# Tuning a nanobody against an archaeal aspartic protease

An aspartate on a beta strand, flanked by aromatic side chains and an arginine, is the landmark of this site on the Clan AA aspartic protease from Archaeoglobales. Every structure and binding effect here is computed, not measured.

Target: MKFFPLVEFPCLGIKVENAFTGKRYPESGEVVAIIDTGYEGFLMLPEDIFTQLEFSKLSMSERTLLMPDGRILKTKGTYGFVIVNDYRVDGFIETSEIGEVILGLEFLSNFRITFDFCLKRLEIDTC

Starting nanobody: QVQLQESGGGLVQAGGSLRLSCAASGSTVGLILMGWYRQAPGKQRELLASITFRGNPIYADSVKDRFTISRDNAKNTVYLQINSLKPEDTAVYYCNSRDTWLVENEESYWGQGTQVTVSS

Structure prediction before any mutation:
Amino acid sequence: MKFFPLVEFPCLGIKVENAFTGKRYPESGEVVAIIDTGYEGFLMLPEDIFTQLEFSKLSMSERTLLMPDGRILKTKGTYGFVIVNDYRVDGFIETSEIGEVILGLEFLSNFRITFDFCLKRLEIDTC
Amino acid sequence: QVQLQESGGGLVQAGGSLRLSCAASGSTVGLILMGWYRQAPGKQRELLASITFRGNPIYADSVKDRFTISRDNAKNTVYLQINSLKPEDTAVYYCNSRDTWLVENEESYWGQGTQVTVSS
């Protein structure tokens, strides 16, 4: 069981790693990822971060996402790692015109997650 | 503590296919990334493909169309299917395994390699 601060919105400090090159973002510390249960994927990255991770050396796949408002979002990406508290979780890392770092249902499905707004903490456990 | 044994190499005519196998033995718990590299004479070793424990494949951009990686966790074995073989595919093919479970405890293991020779 791991506890994380819960501020005004669900978020998590992460690192992202290109499994092919070993390149990581950020190089030190963590980036804040928004936890969004409305996003079905694993990790969405802004294009500048996706480029810094050198995913262009890898074969990429396109996905088409149907957003809750009916909008269609096209993405491109490949598999890589999210690092949470020095633990690697693999999944599909994709980019689009959205300028946020977002963790979705494919990431969350690896864990039992509890949002405790009374204690202002996020609990993450393995299933 | 982990030993990797490649097999399936050999001499094949251009246009043919091969399936390479890499069996892992020893302390194989935690091998969450396995992959294939190759090294042609006079060239640097290049990564071709990797696959995670969950079966998520990762390919170098140059090889996806002809190469397919797969994994059988029950047998601790990773496979590389190579189709439409070309003389430039001639190389020693190496299996690699990375213990990527925890960043601090990362270990990397290599096999001895298997020769693939493609004749025209």
């Amino acid at each position: 069981m791991k506890f994380f601060p819960l501020v005004e919105f669900p978020c998590l400090g992460i690192k992202v790693e290109n499994a092919f090159t070993g390149k990581r973002y950020p190089e030190s510390g963590e980036v804040v990822a928004i936890i969004d249960t409305g996003y079905e994927g694993f990790l969405m990255l802004p294009e500048d971060i996706f480029t810094q991770l050198e995913f262009s050396k890898l074969s990429m796949s396109e996905r088409t996402l149907l957003m809750p408002d009916g909008r269609i979002l096209k993405t491109k990406g490949t598999y890589g790692f999210v690092i949470v508290n020095d633990y690697r979780v693999d999944g599909f890392i994709e980019t689009s015109e959205i300028g946020e770092v977002i963790l979705g249902l494919e990431f969350l499905s690896n864990f039992r997650i509890t949002f405790d707004f009374c204690l202002k903490r996020l609990e993450i456990d393995t299933c | 503590q982990v030993q990797l044994q490649e097999s399936g190499g050999g001499l094949v005519q251009a246009g043919g296919s091969l399936r390479l196998s890499c069996a892992a033995s020893g302390s194989t718990v935690g091998l969450i990334l396995m992959g294939w590299y190759r090294q042609a004479p006079g060239k640097q070793r290049e990564l071709l493909a990797s696959i995670t424990f969950r079966g998520n494949p990762i390919y170098a951009d140059s090889v996806k169309d002809r190469f397919t990686i797969s994994r059988d966790n029950a047998k601790n074995t990773v496979y590389l299917q190579i189709n439409s073989l070309k003389p430039e595919d001639t190389a020693v093919y190496y299996c690699n395994s990375r213990d990527t479970w925890l960043v601090e405890n990362e270990e990397s293991y290599w096999g001895q390699g298997t020769q693939v020779t493609v004749s025209s």

That aspartate is target D90, which faces the nanobody's CDR2 loop, while CDR3 lies along target residues 86–88. Numbering is sequential along each chain, and residues are the nanobody's unless marked as target. Each trial modifies the best design so far, the template.

## 1. Positions 54 and 98

The changes are R to L at position 54 and R to K at position 98. R54 bonds to target D90 and N110, and R98 to the backbone of target A19. The variant underperforms in silico. L54 merely rests against target D90, and both positions lose their hydrogen bonds, which probably explains the drop.

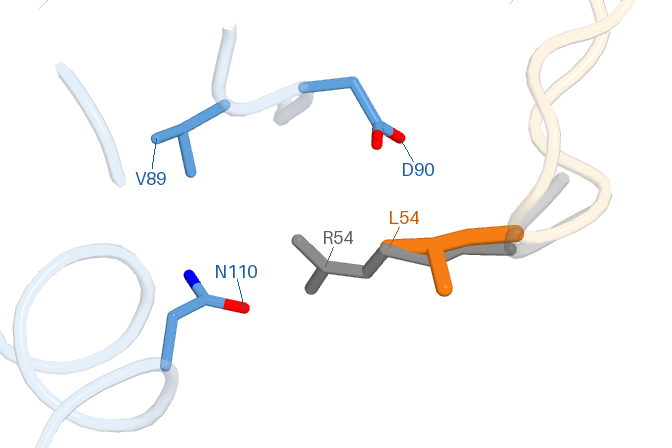
R to L at position 54 near target D90 and N110, with the old side chain gray, the new orange and target residues blue. Here and below, any dashes link polar atoms that lie close in one sampled model; the description keeps to bonds found in a majority of the models.

## 2. Positions 98 and 103

Next come R to Y at position 98 and V to Y at position 103. R98 bonds to target A19; V103 sits against target I83 and R88 and pairs backbones with target D86. This is expected to be a weaker binder. Y98 finds no steady partner, and Y103 trades the pairing for contacts with target K15 and R24, suggesting its bulk displaces CDR3.

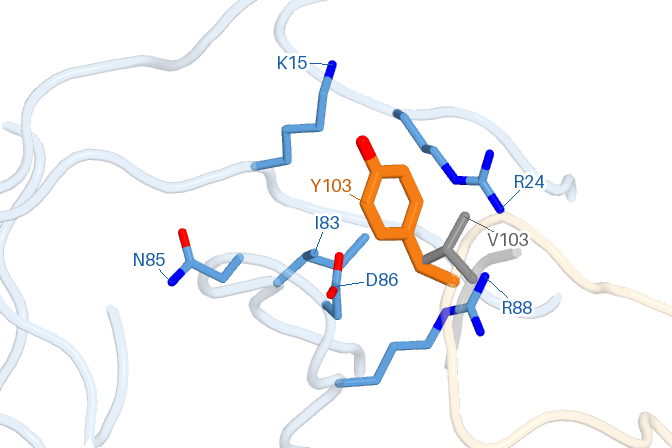
V to Y at position 103 near target K15, R24, I83 and D86.

## 3. Positions 54, 56 and 104

This trial combines R to L at position 54, N to R at position 56 and E to Q at position 104. R54 and N56 hydrogen-bond to target D90, while E104 lies near the similarly charged target D86. The combination is predicted to be damaging. R56 forms a salt bridge with target D90 and Q104 bonds to target D86, apparently without making up for the original CDR2 bonds.

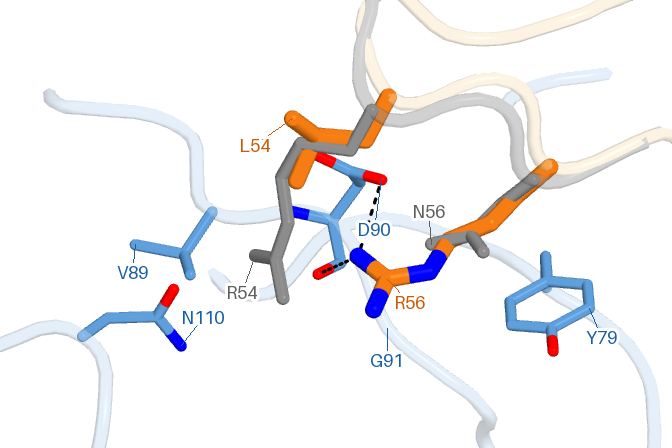
R to L at position 54 and N to R at position 56 near target D90.

## 4. Positions 59 and 101

The changes are Y to T at position 59, which pairs backbones with target S59, and W to R at position 101, which only grazes target residues 86–88. The variant outperforms in silico and becomes the template. T59 keeps its pairing, while R101 lies against target Y87 and pairs backbones with target R88. That closer fit plausibly helps, though neither change is tested alone.

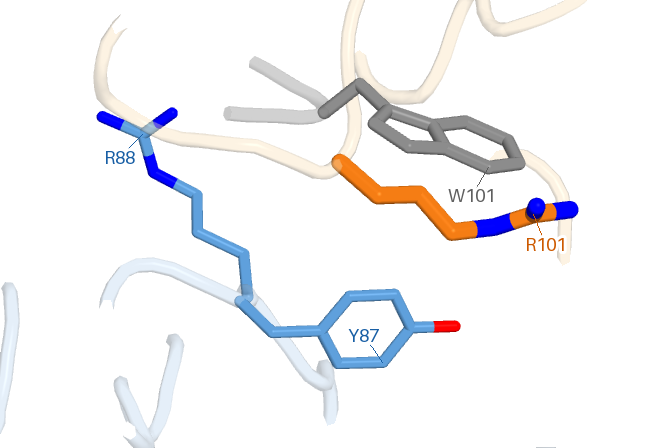
W to R at position 101 near target Y87 and R88.

## 5. Positions 56 and 59

Here N to Y at position 56 accompanies T to Y at position 59. N56 touches target Y79 and bonds to target D90; T59 pairs with target S59. By the model, binding is less likely. Position 59 keeps its pairing, but Y56 meets target Y79, D90 and G91 without a hydrogen bond, the probable cost.

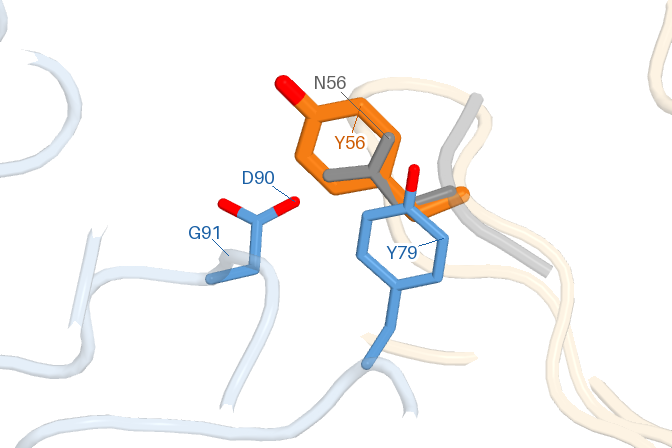
N to Y at position 56 near target Y79, D90 and G91.

## 6. Positions 59 and 106

Now come T to V at position 59, paired with target S59, and E to D at position 106, salt-bridged to target R88. The pair is predicted to be tolerated, without gain, so the template stays. V59 keeps the backbone bond, while the shorter D106 loses its bridge, which seems dispensable here.

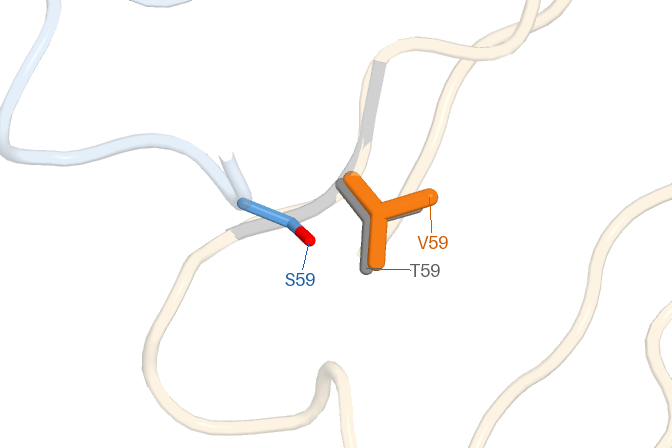
T to V at position 59 beside target S59.

## 7. Positions 32 and 53

The changes are I to D at position 32 and F to S at position 53. I32, in CDR1, leans on target F81 and R88; F53 has no steady partner. The result is expected to be a stronger binder and becomes the template. Neither new residue holds a target contact. R54 regains a salt bridge to target D90 lost in trial 4, but the contacts offer no clear explanation.

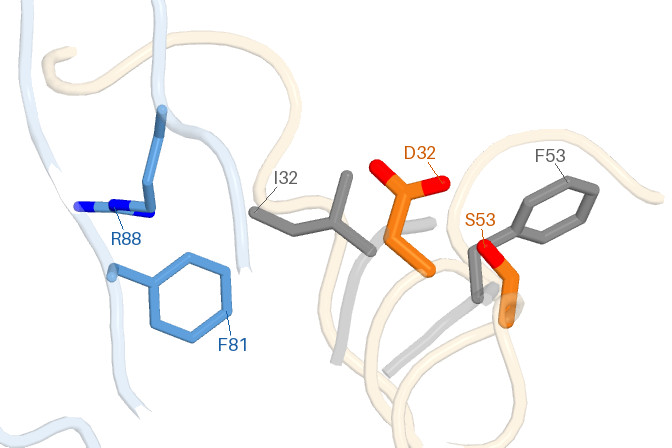
I to D at position 32 and F to S at position 53, with target F81 and R88.

## 8. Positions 52 and 54

This trial makes T to E at position 52 and R to M at position 54, both bonded to target D90. The variant is far less likely to bind, by the model, and cannot be placed reliably. Adding a negative charge beside the aspartate while removing a positive one probably causes repulsion.

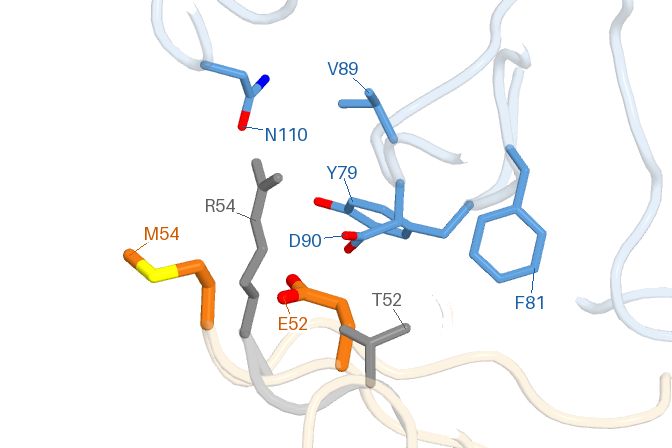
T to E at position 52 and R to M at position 54, with target D90.

## 9. Positions 52 and 100

Next are T to K at position 52, hydrogen-bonded to target D90, and T to D at position 100, which skims target F81 and R88. Together they are predicted to be severely damaging. No dependable binding arrangement emerges. Lysine may be too long despite its complementary charge, though D100 could also be responsible.

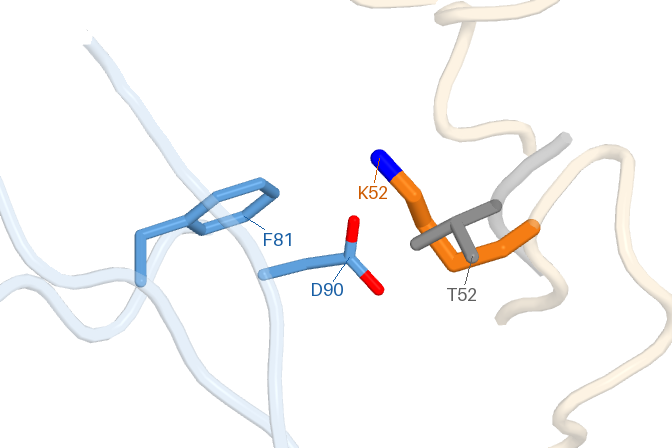
T to K at position 52, with target F81 and D90.

## 10. Positions 57, 58 and 59

The changes are P to T at position 57, I to T at position 58 and T to V at position 59. P57 and I58 cover target Y79, I58 also meets target L58, and T59 pairs with target S59. The variant underperforms badly in silico. Both threonines largely let go of target Y79. Since V59 was tolerated earlier, lost hydrophobic contact is the likely cause.

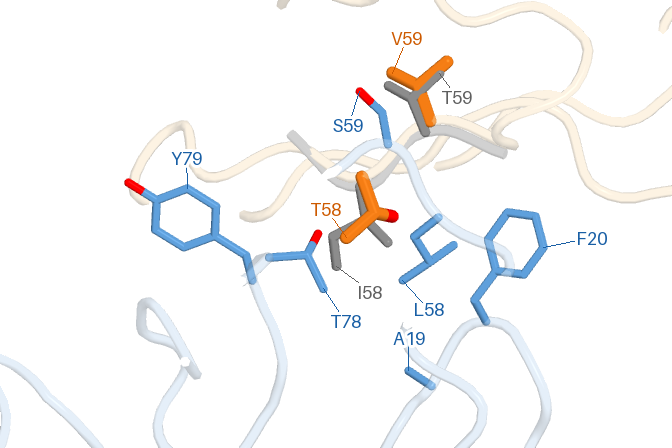
I to T at position 58 and T to V at position 59 near target L58, S59 and Y79.

## 11. Positions 59 and 100

Here T to Y at position 59, paired with target S59, joins T to S at position 100, lightly touching target F81 and R88. By the model, binding is about as likely, and the template stays. Y59 keeps the pairing, probably because it needs only backbone atoms. A backbone bond from S100 to target R88 brings no evident benefit.

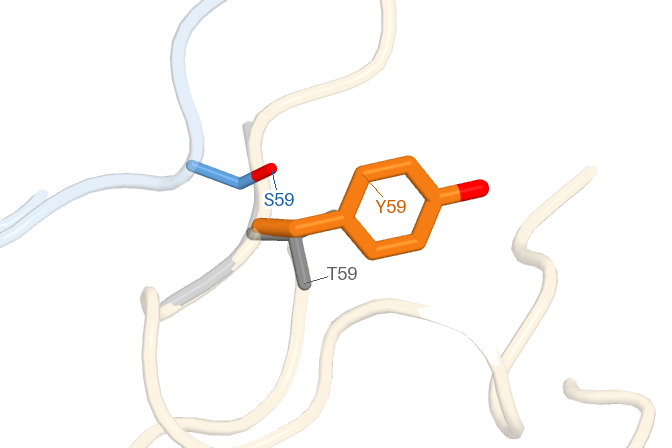
T to Y at position 59 beside target S59.

## 12. Positions 31, 32 and 100

This trial combines L to I at position 31, D to F at position 32 and T to S at position 100. L31 and D32 have no steady partners, and T100 brushes target F81 and R88. The set is predicted to be advantageous and is carried forward. F32 settles against target F81 and R88, and R101 replaces R54 as the salt-bridge partner of target D90. With I31 and S100 scarcely engaged, aromatic packing is a plausible but unisolated contributor.

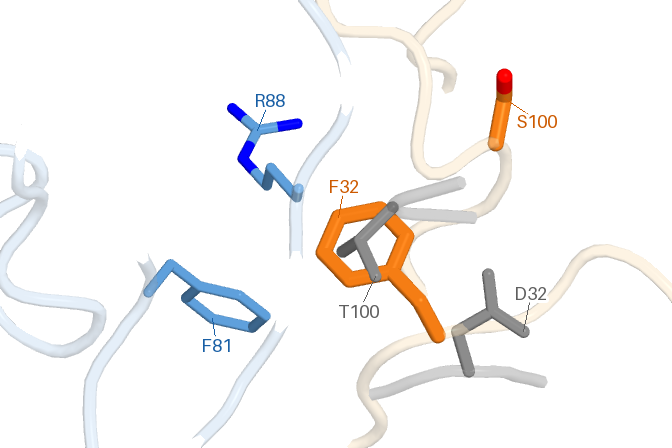
D to F at position 32 and T to S at position 100 near target F81 and R88.

## 13. Positions 52, 56 and 101

The changes are T to D at position 52, N to L at position 56 and R to K at position 101. Each original residue bonds to target D90. A much weaker binder is expected, with no trustworthy placement on the target. Charge repulsion and lost hydrogen bonds could both contribute.

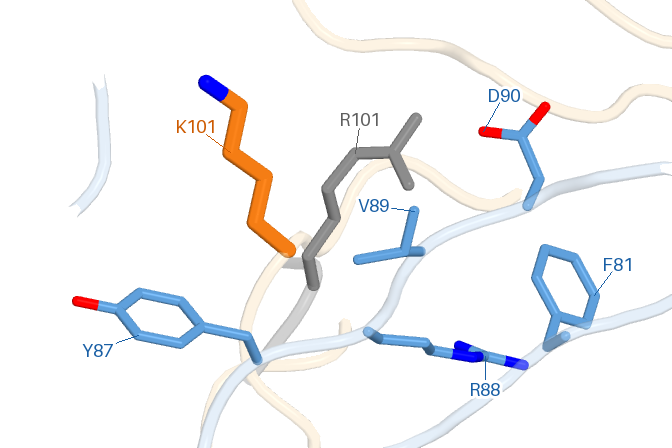
R to K at position 101, with target Y87, R88 and D90.

## 14. Positions 52 and 106

Now come T to V at position 52, hydrogen-bonded to target D90, and E to Q at position 106, salt-bridged to target R88. In silico, the variant underperforms by a wide margin. Q106 still bonds to target R88, but neither V52 nor N56 hydrogen-bonds to target D90. Valine is roughly threonine's size, so the missing hydroxyl is the main suspect.

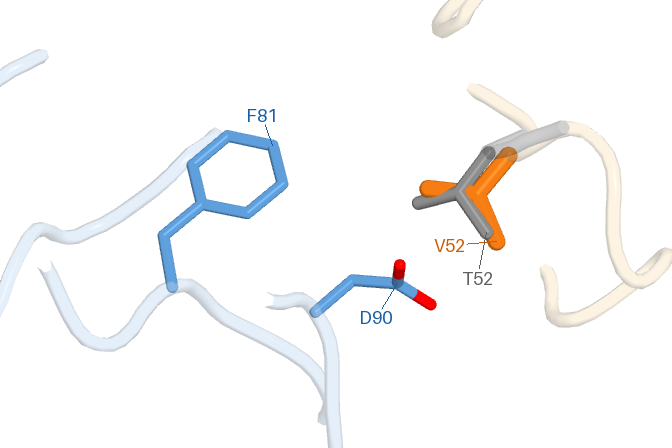
T to V at position 52 near target F81 and D90.

## 15. Positions 59 and 101

This trial makes T to Y at position 59, paired with target S59, and R to Y at position 101, which engages target Y87, R88 and D90. The model finds it less likely to bind. Both backbone pairings survive, but Y101 loses arginine's other contacts, including the salt bridge. Y59 was tolerated in trial 11, which points to position 101.

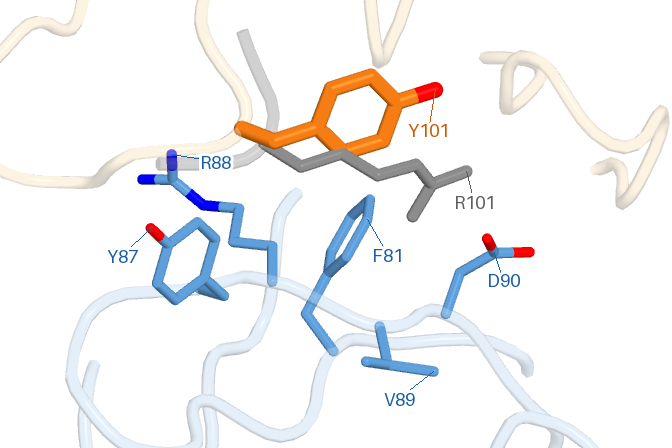
R to Y at position 101 near target Y87, R88 and D90.

## 16. Positions 58 and 59

Next are I to L at position 58, nestled against target L58 and Y79, and T to L at position 59, paired with target S59. The changes are predicted to be tolerated, leaving the template in place. All these contacts persist, suggesting that a similar hydrophobic side chain serves equally well at 58.

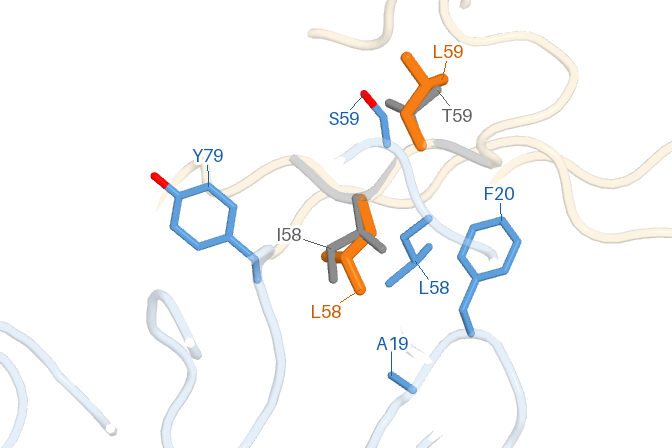
I to L at position 58 and T to L at position 59 near target L58, S59 and Y79.

## 17. Positions 58 and 106

The changes are I to E at position 58, against target L58 and Y79, and E to D at position 106, bridged to target R88. This is expected to be a far weaker binder. Both keep their partners, though CDR3 loosens at target D86. Given the earlier tolerance of D106, putting a charge on a hydrophobic patch is the likelier problem.

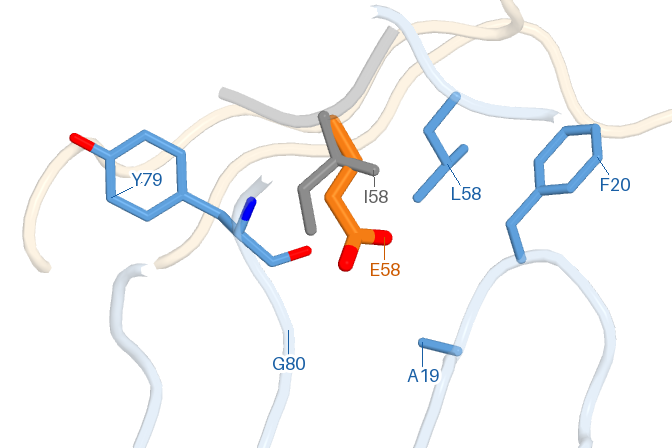
I to E at position 58 near target F20, L58 and Y79.

## What this target wants

The best design comes from trial 12 and is predicted to bind far better than the start, with a confidently modelled interface. It carries I31, F32, S53, T59, S100 and R101.

Final nanobody: QVQLQESGGGLVQAGGSLRLSCAASGSTVGIFLMGWYRQAPGKQRELLASITSRGNPITADSVKDRFTISRDNAKNTVYLQINSLKPEDTAVYYCNSRDSRLVENEESYWGQGTQVTVSS

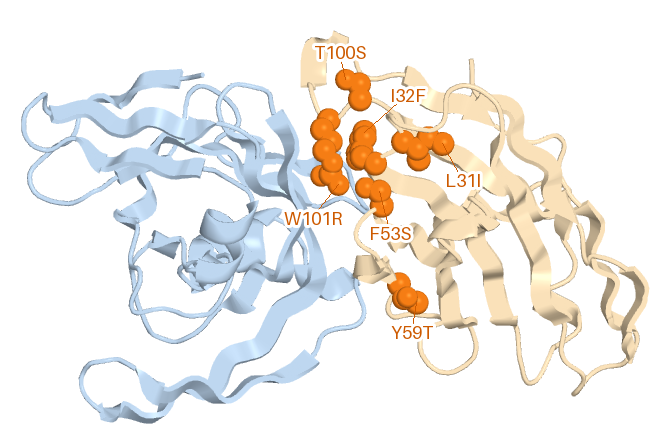
The final complex, with the target pale blue, the nanobody pale orange and changed side chains as orange spheres.

The predictions favor surrounding target D90 with hydrogen-bond donors: a small hydroxyl at 52, asparagine at 56, and arginines at 54 and 101. They also favor hydrophobic cover, with P57 and isoleucine or leucine at 58 over target Y79, probably an aromatic at 32 against target F81, and a compact V103 beside target I83. Position 59 binds through its backbone and accepts varied side chains, and the salt bridge at 106 looks optional.

The predictions argue against charged or purely hydrophobic residues at 52, hydrophobic replacements for the other donors around target D90, polar or charged residues at 58, and bulk at 103. Because the changes came in combinations, each of these preferences remains an inference.